Scientist: The target is a peptidase C39-like domain-containing protein from Bacillales, and the binder is an antibody Fv, numbered sequentially along each chain.

Target: MGLIESFRGKSQYDPDIDPAQQNSACGPVTAYTMIGHLLGACPMSVSDLYRSFGGTPLGLSVRKFIKGASRLLGNGWTVRRCSLDELKEEVIAGRPVAAKFDKWFSFRWFGNYTFAYHWVPVVGFSEENGDTILIVHDNGGRGRPSRIRRVSHSRNRPILTFVRMTPAH

Starting Fv: VH: QVQLVQSGAEVKKPGASVKVSCKASGYDFRYQTIHWVRQAPGQGLEWMGWILPLIGRTNYAQKVQGRVTMTADTSTSTAYMDLRSLRSDDTAVYYCAREDPDPFLDVWGQGTTVTVSS VL: DIVMTQTPLSLSVTPGQPASISCKSSQSLITEDNINDLYWYLQKPGQPPQLLIYEGSNRFSGVPDRFSGSGSGTDFTLKISRVEAEDVGIYYCMQSLQDPYTFGQGTKVEIK

Backbone model:
């Protein structure tokens, strides 16, 4: 059981985000909120992150997310793919973990997944009936702020990737 | 058309400094890293570091750490590499290169020859 | 640092004959997306390097189909099916998986 109560979410539809980017800004918003939590403020706007990380209308790849975040955070941080157990360790330490859902490019099209393609910050977890429930801050909606959602790990496992941002050393 | 145009050749004495410019055009300079790579006469390519122009974040190769400063002026779309305390083994052609967000160096400047001789 | 080792360091090729260049890395270049961060450049005499192959096997725009890249992980190969006079120069492999970016020593290709 863990929860980061101080985390501030953001809607990808907020008016400060370039309208042309809003429908595909979930990766940049996820990075923005995580880096903002870790550093106190993110040094780039979401629209700047979108451009700098190489976002497209098709989204943002894990490689681009990791390389962009690593450069933004600098050598005091390690950004890499992680396991569910490592995710739990990060959340207990007060650090969010990025989760990417991608049934399209994973070629796992047949399943009852919570998202077909999405990036969200994981800010908590609980153990329920042999499953880990991920507690995420969603990326909001038009006129709706980001809110907490509960997402089954086991239901989404085939399409999930986790990325952690951890102090080096 | 994306283009990087570098400043002209320089001749320097040991102990001096050199500042090479790299002017970008045809894309938004602020959002893509500029890498610096050098090549001593008859030698291979040696990576020196990069700068992210929007925020001025840099990372330098260990061999030149402490002697190099990379900067960017977003108002002129120009990157600079300043190498101090020059030695004869700093004689090289210095290239700037843009990194595509699919992280490869896709556009290179024409190169700037720096000759360090006593 | 990831060490990139090219063999051979020099090739002398009769025009129209194939050429093959090996690049080996000291550690795997496979990214989190299962893509190899391995690139091939050609530096023609008096010119800056130009990209030929990206991500191990993909030809960059405008590169003739006589150039092909193969391999994965630590072992990569650039092949030129028929060497032409315009292919003369020094070929470099490069990794961009991590800083510092590192290059192979280069392979000089000449026409006999």
């Amino acid at each position: 059981m863990g929860l980061i109560e101080s985390f501030r979410g953001k809607s990808q539809y907020d008016p400060d985000i370039d309208p042309a980017q809003q429908n595909s800004a979930c990766g940049p918003v996820t990075a923005y909120t995580m880096i903002g939590h870790l550093l106190g403020a993110c040094p780039m706007s979401v629209s700047d992150l979108y451009r700098s990380f190489g976002g497209t209308p098709l989204g943002l790849s894990v490689r681009k997310f990791i390389k962009g975040a690593s450069r933004l955070l600098g050598n005091g941080w390690t950004v890499r793919r992680c396991s569910l157990d490592e995710l739990k360790e990060e959340v207990i330490a007060g650090r969010p973990v990025a989760a990417k859902f991608d049934k399209w490019f994973s070629f796992r099209w047949f399943g009852n997944y919570t998202f077909a393609y999405h990036w969200v910050p994981v800010v908590g977890f609980s153990e329920e009936n042999g499953d880990t429930i991920l507690i995420v801050h969603d990326n909001g909606g038009r006129g709706r702020p980001s809110r907490i959602r509960r997402v089954s790990h086991s239901r989404n496992r085939p399409i999930l990737t986790f990325v952690r941002m951890t102090p080096a050393h | 058309q994306v283009q990087l145009v570098q400043s002209g050749a320089e001749v320097k004495k040991p102990g001096a400094s050199v500042k090479v410019s790299c002017k970008a055009s045809g894309y938004d300079f602020r959002y893509q890293t500029i890498h610096w790579v050098r090549q001593a006469p008859g030698q291979g390519l040696e990576w020196m570091g990069w700068i992210l122009p929007l925020i001025g974040r840099t990372n330098y190769a260990q061999k030149v750490q402490g002697r190099v400063t990379m900067t960017a002026d977003t108002s002129t779309s120009t990157a600079y590499m300043d190498l101090r305390s020059l030695r004869s083994d700093d004689t090289a052609v210095y290239y700037c290169a843009r990194e595509d967000p699919d992280p490869f160096l896709d556009v290179w400047g024409q190169g700037t020859t720096v000759t360090v001789s006593s | 640092d990831i060490v990139m080792t090219q063999t051979p360091l020099s090739l002398s090729v009769t025009p129209g004959q194939p050429a093959s260049i090996s690049c080996k890395s000291s550690q795997s270049l496979i990214t989190e997306d299962n893509i190899n961060d391995l690139y091939w450049y050609l530096q023609k005499p008096g010119q800056p390097p130009q990209l030929l192959i990206y991500e191990g096997s993909n030809r960059f725009s405008g590169v003739p189909d006589r150039f092909s890249g193969s391999g994965s992980g630590t072992d990569f190969t650039l092949k030129i099916s028929r060497v032409e006079a315009e292919d003369v120069g020094i070929y470099y492999c490069m990794q961009s998986l991590q800083d510092p970016y590192t290059f192979g020593q280069g392979t000089k290709v000449e026409i006999k």

Where is the site?

Colleague: It is a largely helical surface rich in basic residues, including Arg63, Lys64, Lys67 and Arg71. All structures and binding outcomes here are computed predictions, with nothing measured experimentally. Each variant is compared with the parent sequence, the best so far, and replaces it only by ranking better.

Scientist: Heavy Tyr31 rests against target Asp48 and Arg51, hydrogen-bonding to the aspartate. What does Y31V do?

Colleague: It is predicted to bind better and is kept. Valine retains both neighbors and adds target Ser52, while heavy Asp28 and Arg30 gain salt bridges. A smaller side chain may let the backbone approach Ser52, to which it now hydrogen-bonds.

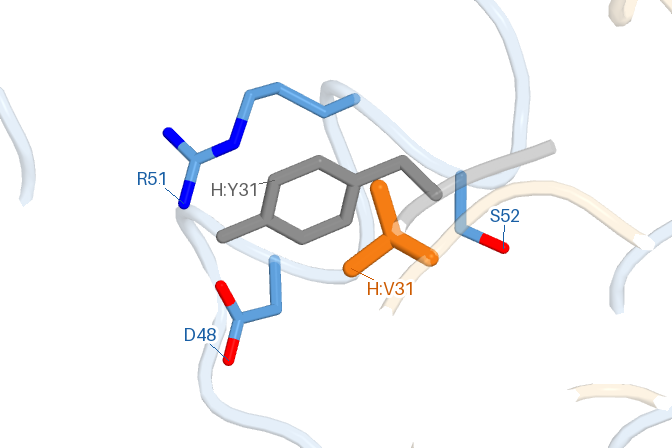
Heavy Y31V beside Asp48, Arg51 and Ser52, with the old side chain gray, the new one orange and target residues blue. In every panel, a dashed line is a polar contact in that particular model; the text goes by what most predictions agree on, which may be fewer bonds.

Scientist: And light S96Q? The serine's backbone hydrogen-bonds to target Lys67.

Colleague: That is predicted to be neutral. Glutamine only grazes Lys67. Heavy Glu99 gains a salt bridge and heavy Asp102 loses one, perhaps balancing out.

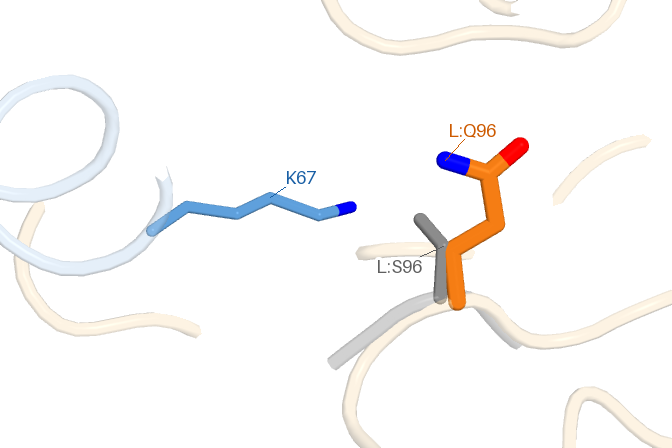
Light S96Q near target Lys67.

Scientist: Light Thr31 lies against target Arg63. How does T31N fare?

Colleague: It scores above the parent sequence and replaces it. Asparagine keeps that contact, and light Glu32 now reaches Arg63 too, so the loop may fit the arginine more closely.

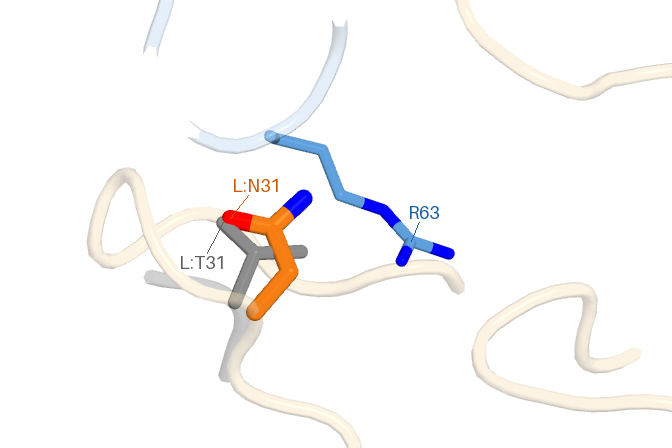
Light T31N beside target Arg63.

Scientist: Light Asp33 hydrogen-bonds to target Ser61 and the backbone of Val62 and Arg63. What about D33E?

Colleague: It ranks far worse. Glutamate preserves the charge but loses the bond to Arg63's backbone. Its extra methylene probably misplaces the carboxylate.

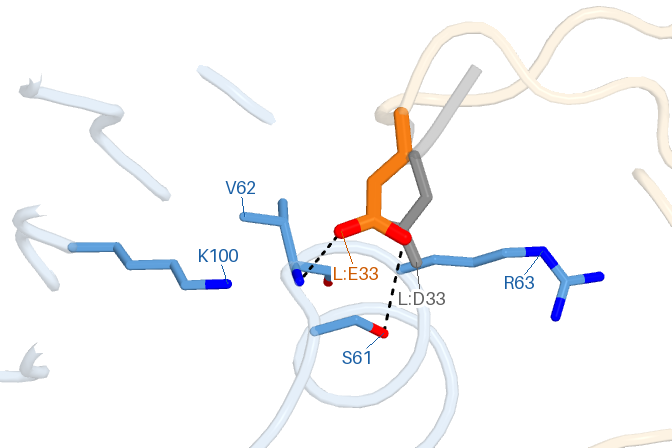
Light D33E with target Ser61, Val62 and Arg63.

Scientist: Heavy Arg30 forms a salt bridge with target Asp48, close to Arg51. What happens with R30Q?

Colleague: The ranking hardly moves. Glutamine scarcely reaches Asp48, but relieving repulsion from Arg51 may offset the lost attraction.

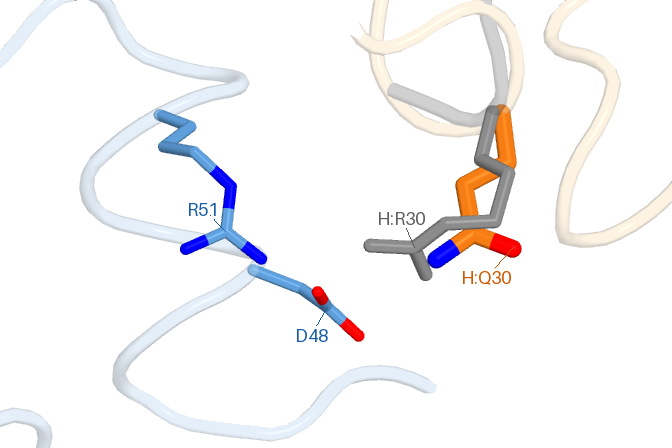
Heavy R30Q near target Asp48 and Arg51.

Scientist: Consider heavy H35W with heavy P101Y. His35 grazes target Arg71, and Pro101 sits against target Gly54.

Colleague: The pair is computed to be unfavorable. Tryptophan adds little contact, tyrosine reaches target Phe53, and light Ser96 loses its bond to target Lys67. Either bulky ring could be displacing the loops.

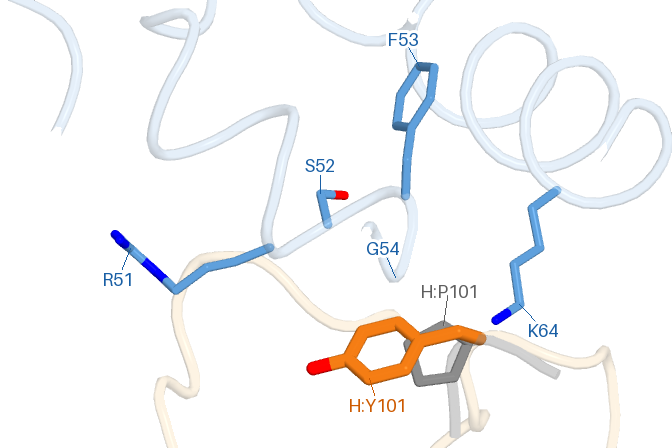
Heavy P101Y near target Phe53 and Gly54.

Scientist: What does light D33P do where aspartate bonds to the target's Ser61 to Arg63 stretch?

Colleague: It is predicted to bind worse. Proline makes no lasting target contact. Light Glu32 takes over some hydrogen bonds but leaves target Ile66 and Arg81, apparently a poor exchange.

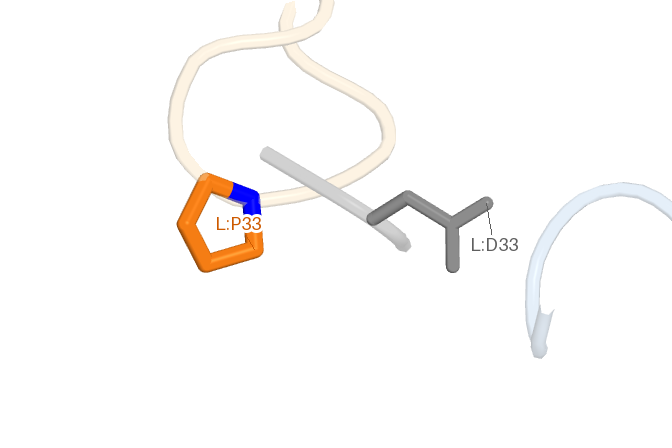
Light D33P, with the old binder overlaid on the new pose.

Scientist: Heavy Leu52 touches target Met44. And L52I?

Colleague: It ranks about level. Isoleucine meets target Arg71 instead, plausibly trading one contact for a comparable one.

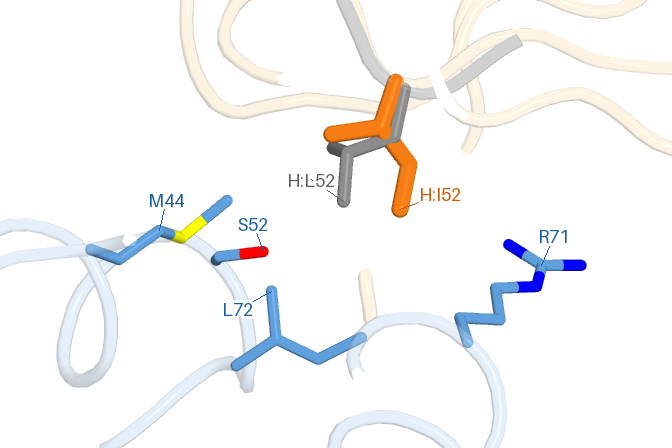
Heavy L52I near target Met44 and Arg71.

Scientist: How about light D33F, replacing the carboxylate held by target Ser61 and the adjoining backbone?

Colleague: That scores far below the parent sequence. Phenylalanine lies against target Val62, Arg63, Ile66 and Arg81, but its ring cannot supply the hydrogen bonds. Together, the substitutions here suggest that both aspartate's length and its polarity matter.

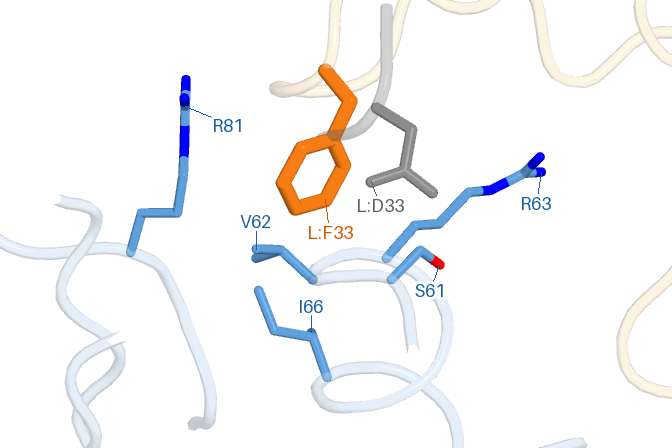
Light D33F among target Val62, Arg63, Ile66 and Arg81.

Scientist: Take heavy F104G with light D99W. Phe104 has no persistent target contact, and Asp99 only brushes target Arg71.

Colleague: The combination is predicted to be beneficial, and both are carried forward. Tryptophan spreads across target Lys67, Ser70 and Arg71, although heavy Thr33 and Glu99 lose their bonds to Arg71. Glycine makes no steady contact. The gain could reflect the new packing, altered loop flexibility, or both.

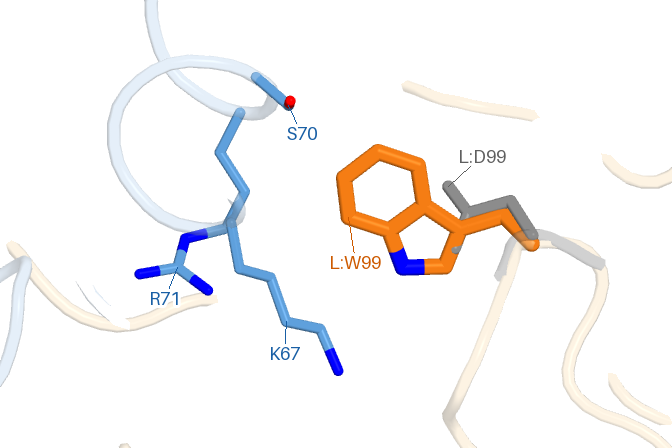
Light D99W beside target Lys67, Ser70 and Arg71.

Scientist: Heavy Leu54 contacts target Met44 and Asp48. What comes of L54M?

Colleague: Predicted binding is essentially unchanged. Methionine covers the same residues, so either hydrophobic side chain seems adequate.

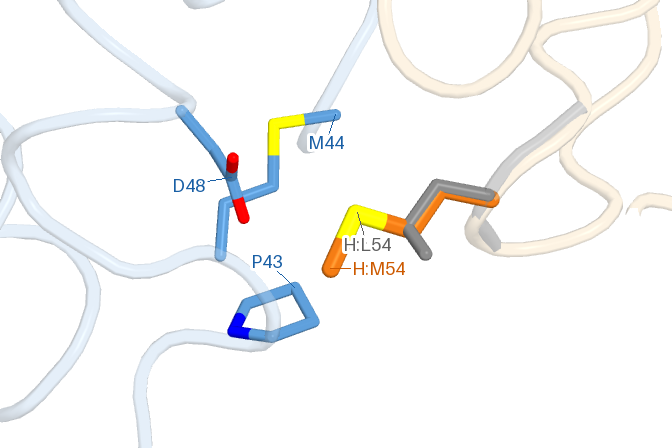
Heavy L54M near target Pro43, Met44 and Asp48.

Scientist: And heavy P101L with light W99E? Pro101 now touches target Phe53 and Gly54, while Trp99 covers Lys67, Ser70 and Arg71.

Colleague: This variant ranks worse. Leucine shifts from Gly54 toward target Lys64 and Lys67, and glutamate finds no stable partner despite the positive charges nearby. Either mutation could be responsible.

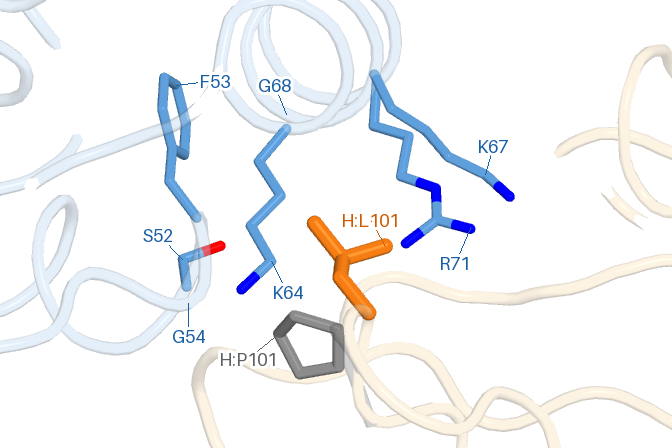
Heavy P101L among target Phe53, Gly54, Lys64 and Lys67.

Scientist: Heavy Val31 meets target Asp48, Arg51 and Ser52, and heavy Thr33 now skims Arg71. What of V31T with T33A?

Colleague: Together they are computed to be neutral. The new threonine, shaped like valine, reproduces its contacts, and Thr33 probably had little left to lose.

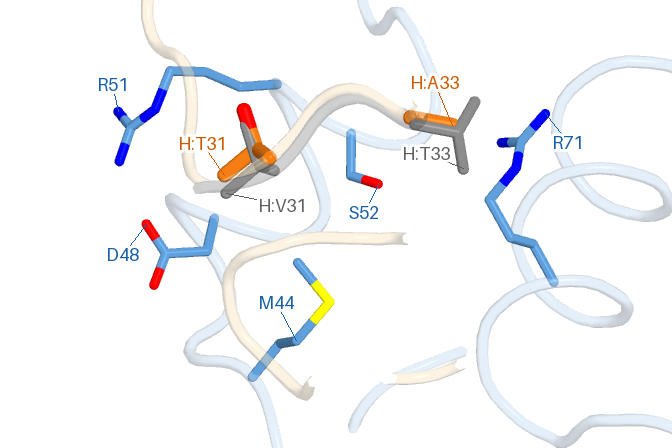
Heavy V31T and T33A near target Asp48, Ser52 and Arg71.

Scientist: What about heavy P101H with light E32W? The proline adjoins target Phe53 and Gly54; Glu32 pairs with target Arg63 and touches Ile66 and Arg81.

Colleague: They are predicted to be deleterious. Histidine adds hydrogen bonds to the target backbone, but tryptophan gives up Arg63. Losing that salt bridge, or proline's rigidity, may outweigh the additions.

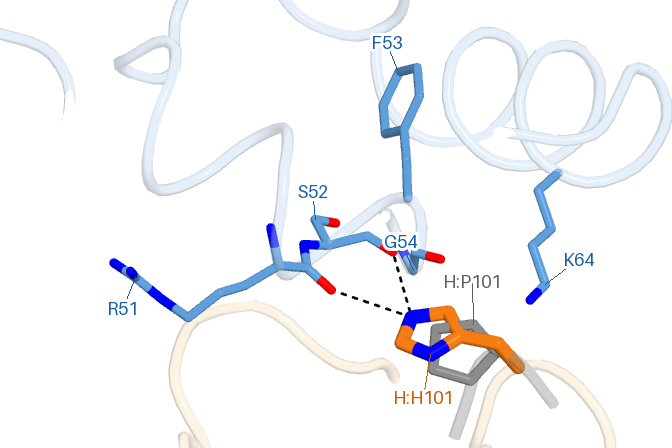
Heavy P101H beside target Arg51, Ser52, Phe53 and Gly54.

Scientist: Heavy Asp102 makes a salt bridge with target Lys64. How does D102Y compare?

Colleague: It scores about the same. Tyrosine leans on target Gly54, Thr56 and Lys64 and hydrogen-bonds to Gly54's backbone, which may compensate for the missing charge.

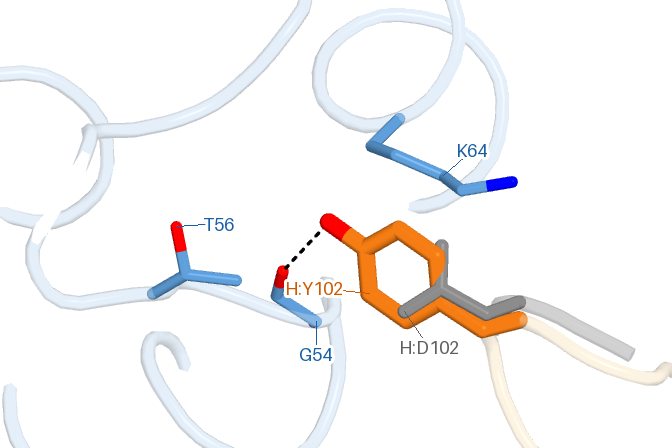
Heavy D102Y with target Gly54, Thr56 and Lys64.

Scientist: Heavy Ile55 touches target Pro43 and Leu72. Heavy Arg57 runs along Leu72 to Gly74, bonding to Leu72's backbone. What do I55W and R57E do together?

Colleague: They are predicted to bind far worse. Tryptophan keeps isoleucine's partners and bonds to Leu72's backbone, but glutamate retains only Gly74. Losing arginine's reach is a plausible cause, though tryptophan's bulk could contribute.

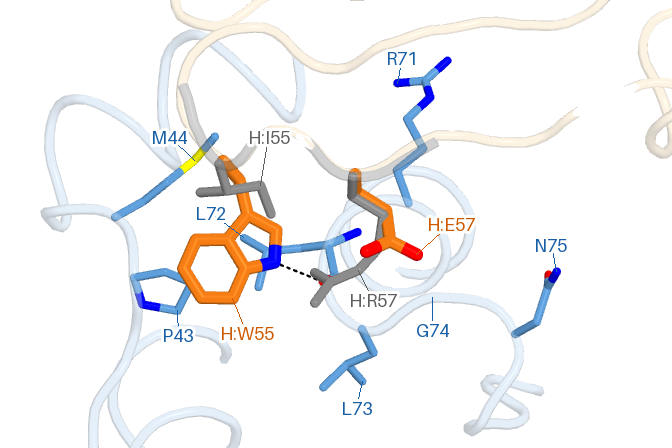
Heavy I55W and R57E near target Pro43, Leu72, Leu73 and Gly74.

Scientist: And heavy V31L with light W99D? Valine sits by target Asp48, Arg51 and Ser52, and tryptophan over Lys67, Ser70 and Arg71.

Colleague: The pair ranks alongside the parent sequence. Leucine adds target Met44, aspartate hardly reaches Arg71, and heavy Thr33 regains its bond there. Those gains may offset the lost ring, or the tryptophan may matter less than its contacts suggest.

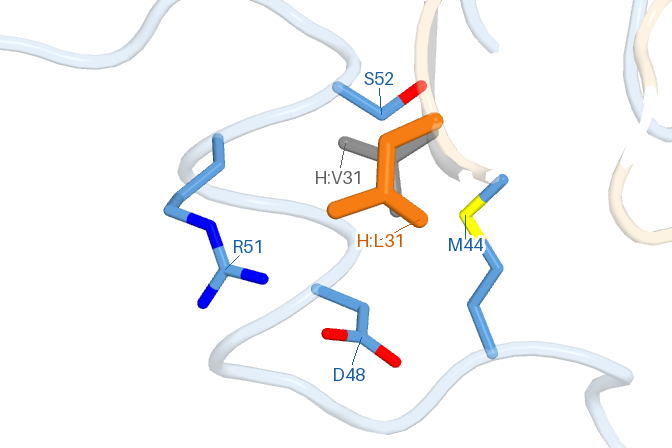
Heavy V31L beside target Met44, Asp48, Arg51 and Ser52.

Scientist: Which design ranks best overall?

Colleague: The one carrying heavy Y31V and F104G with light T31N and D99W. It is predicted to bind far better than the start.

Its sequence: VH: QVQLVQSGAEVKKPGASVKVSCKASGYDFRVQTIHWVRQAPGQGLEWMGWILPLIGRTNYAQKVQGRVTMTADTSTSTAYMDLRSLRSDDTAVYYCAREDPDPGLDVWGQGTTVTVSS VL: DIVMTQTPLSLSVTPGQPASISCKSSQSLINEDNINDLYWYLQKPGQPPQLLIYEGSNRFSGVPDRFSGSGSGTDFTLKISRVEAEDVGIYYCMQSLQWPYTFGQGTKVEIK

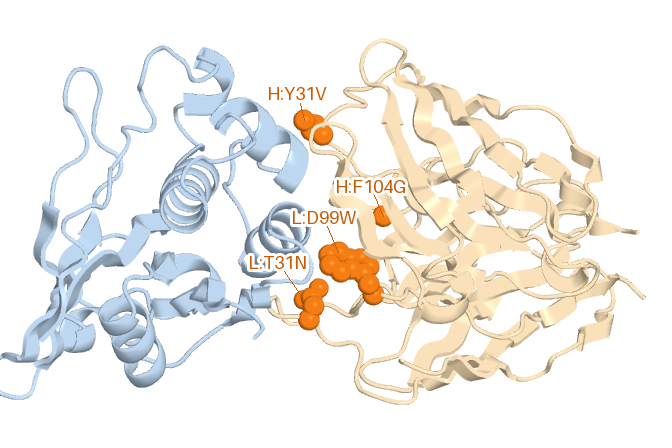
The final complex, with the target pale blue, the binder pale orange and side chains that differ from the start as orange spheres.

Scientist: So what does this target want from a binder?

Colleague: The predictions favor precisely placed acidic residues around target Arg63. Light Asp33 is the clearest case, holding the backbone there, while light Glu32 and Asp37 supply salt bridges and light Asn31 packs alongside. Heavy Glu99 and Asp102 pair with target Lys67 and Lys64, though tyrosine can replace Asp102.

Elsewhere they favor a side chain smaller than tyrosine at heavy 31 and retain hydrophobic residues near target Met44. Light Trp99 and heavy Gly104 are supported only as a pair.

Avoid lengthening light Asp33 or removing its carboxylate. Keeping heavy Ile55, Arg57 and Pro101 also looks prudent, although that evidence comes from combined mutations. Simply adding negative charge is no recipe for this basic surface: an acid needs a partner at the right distance.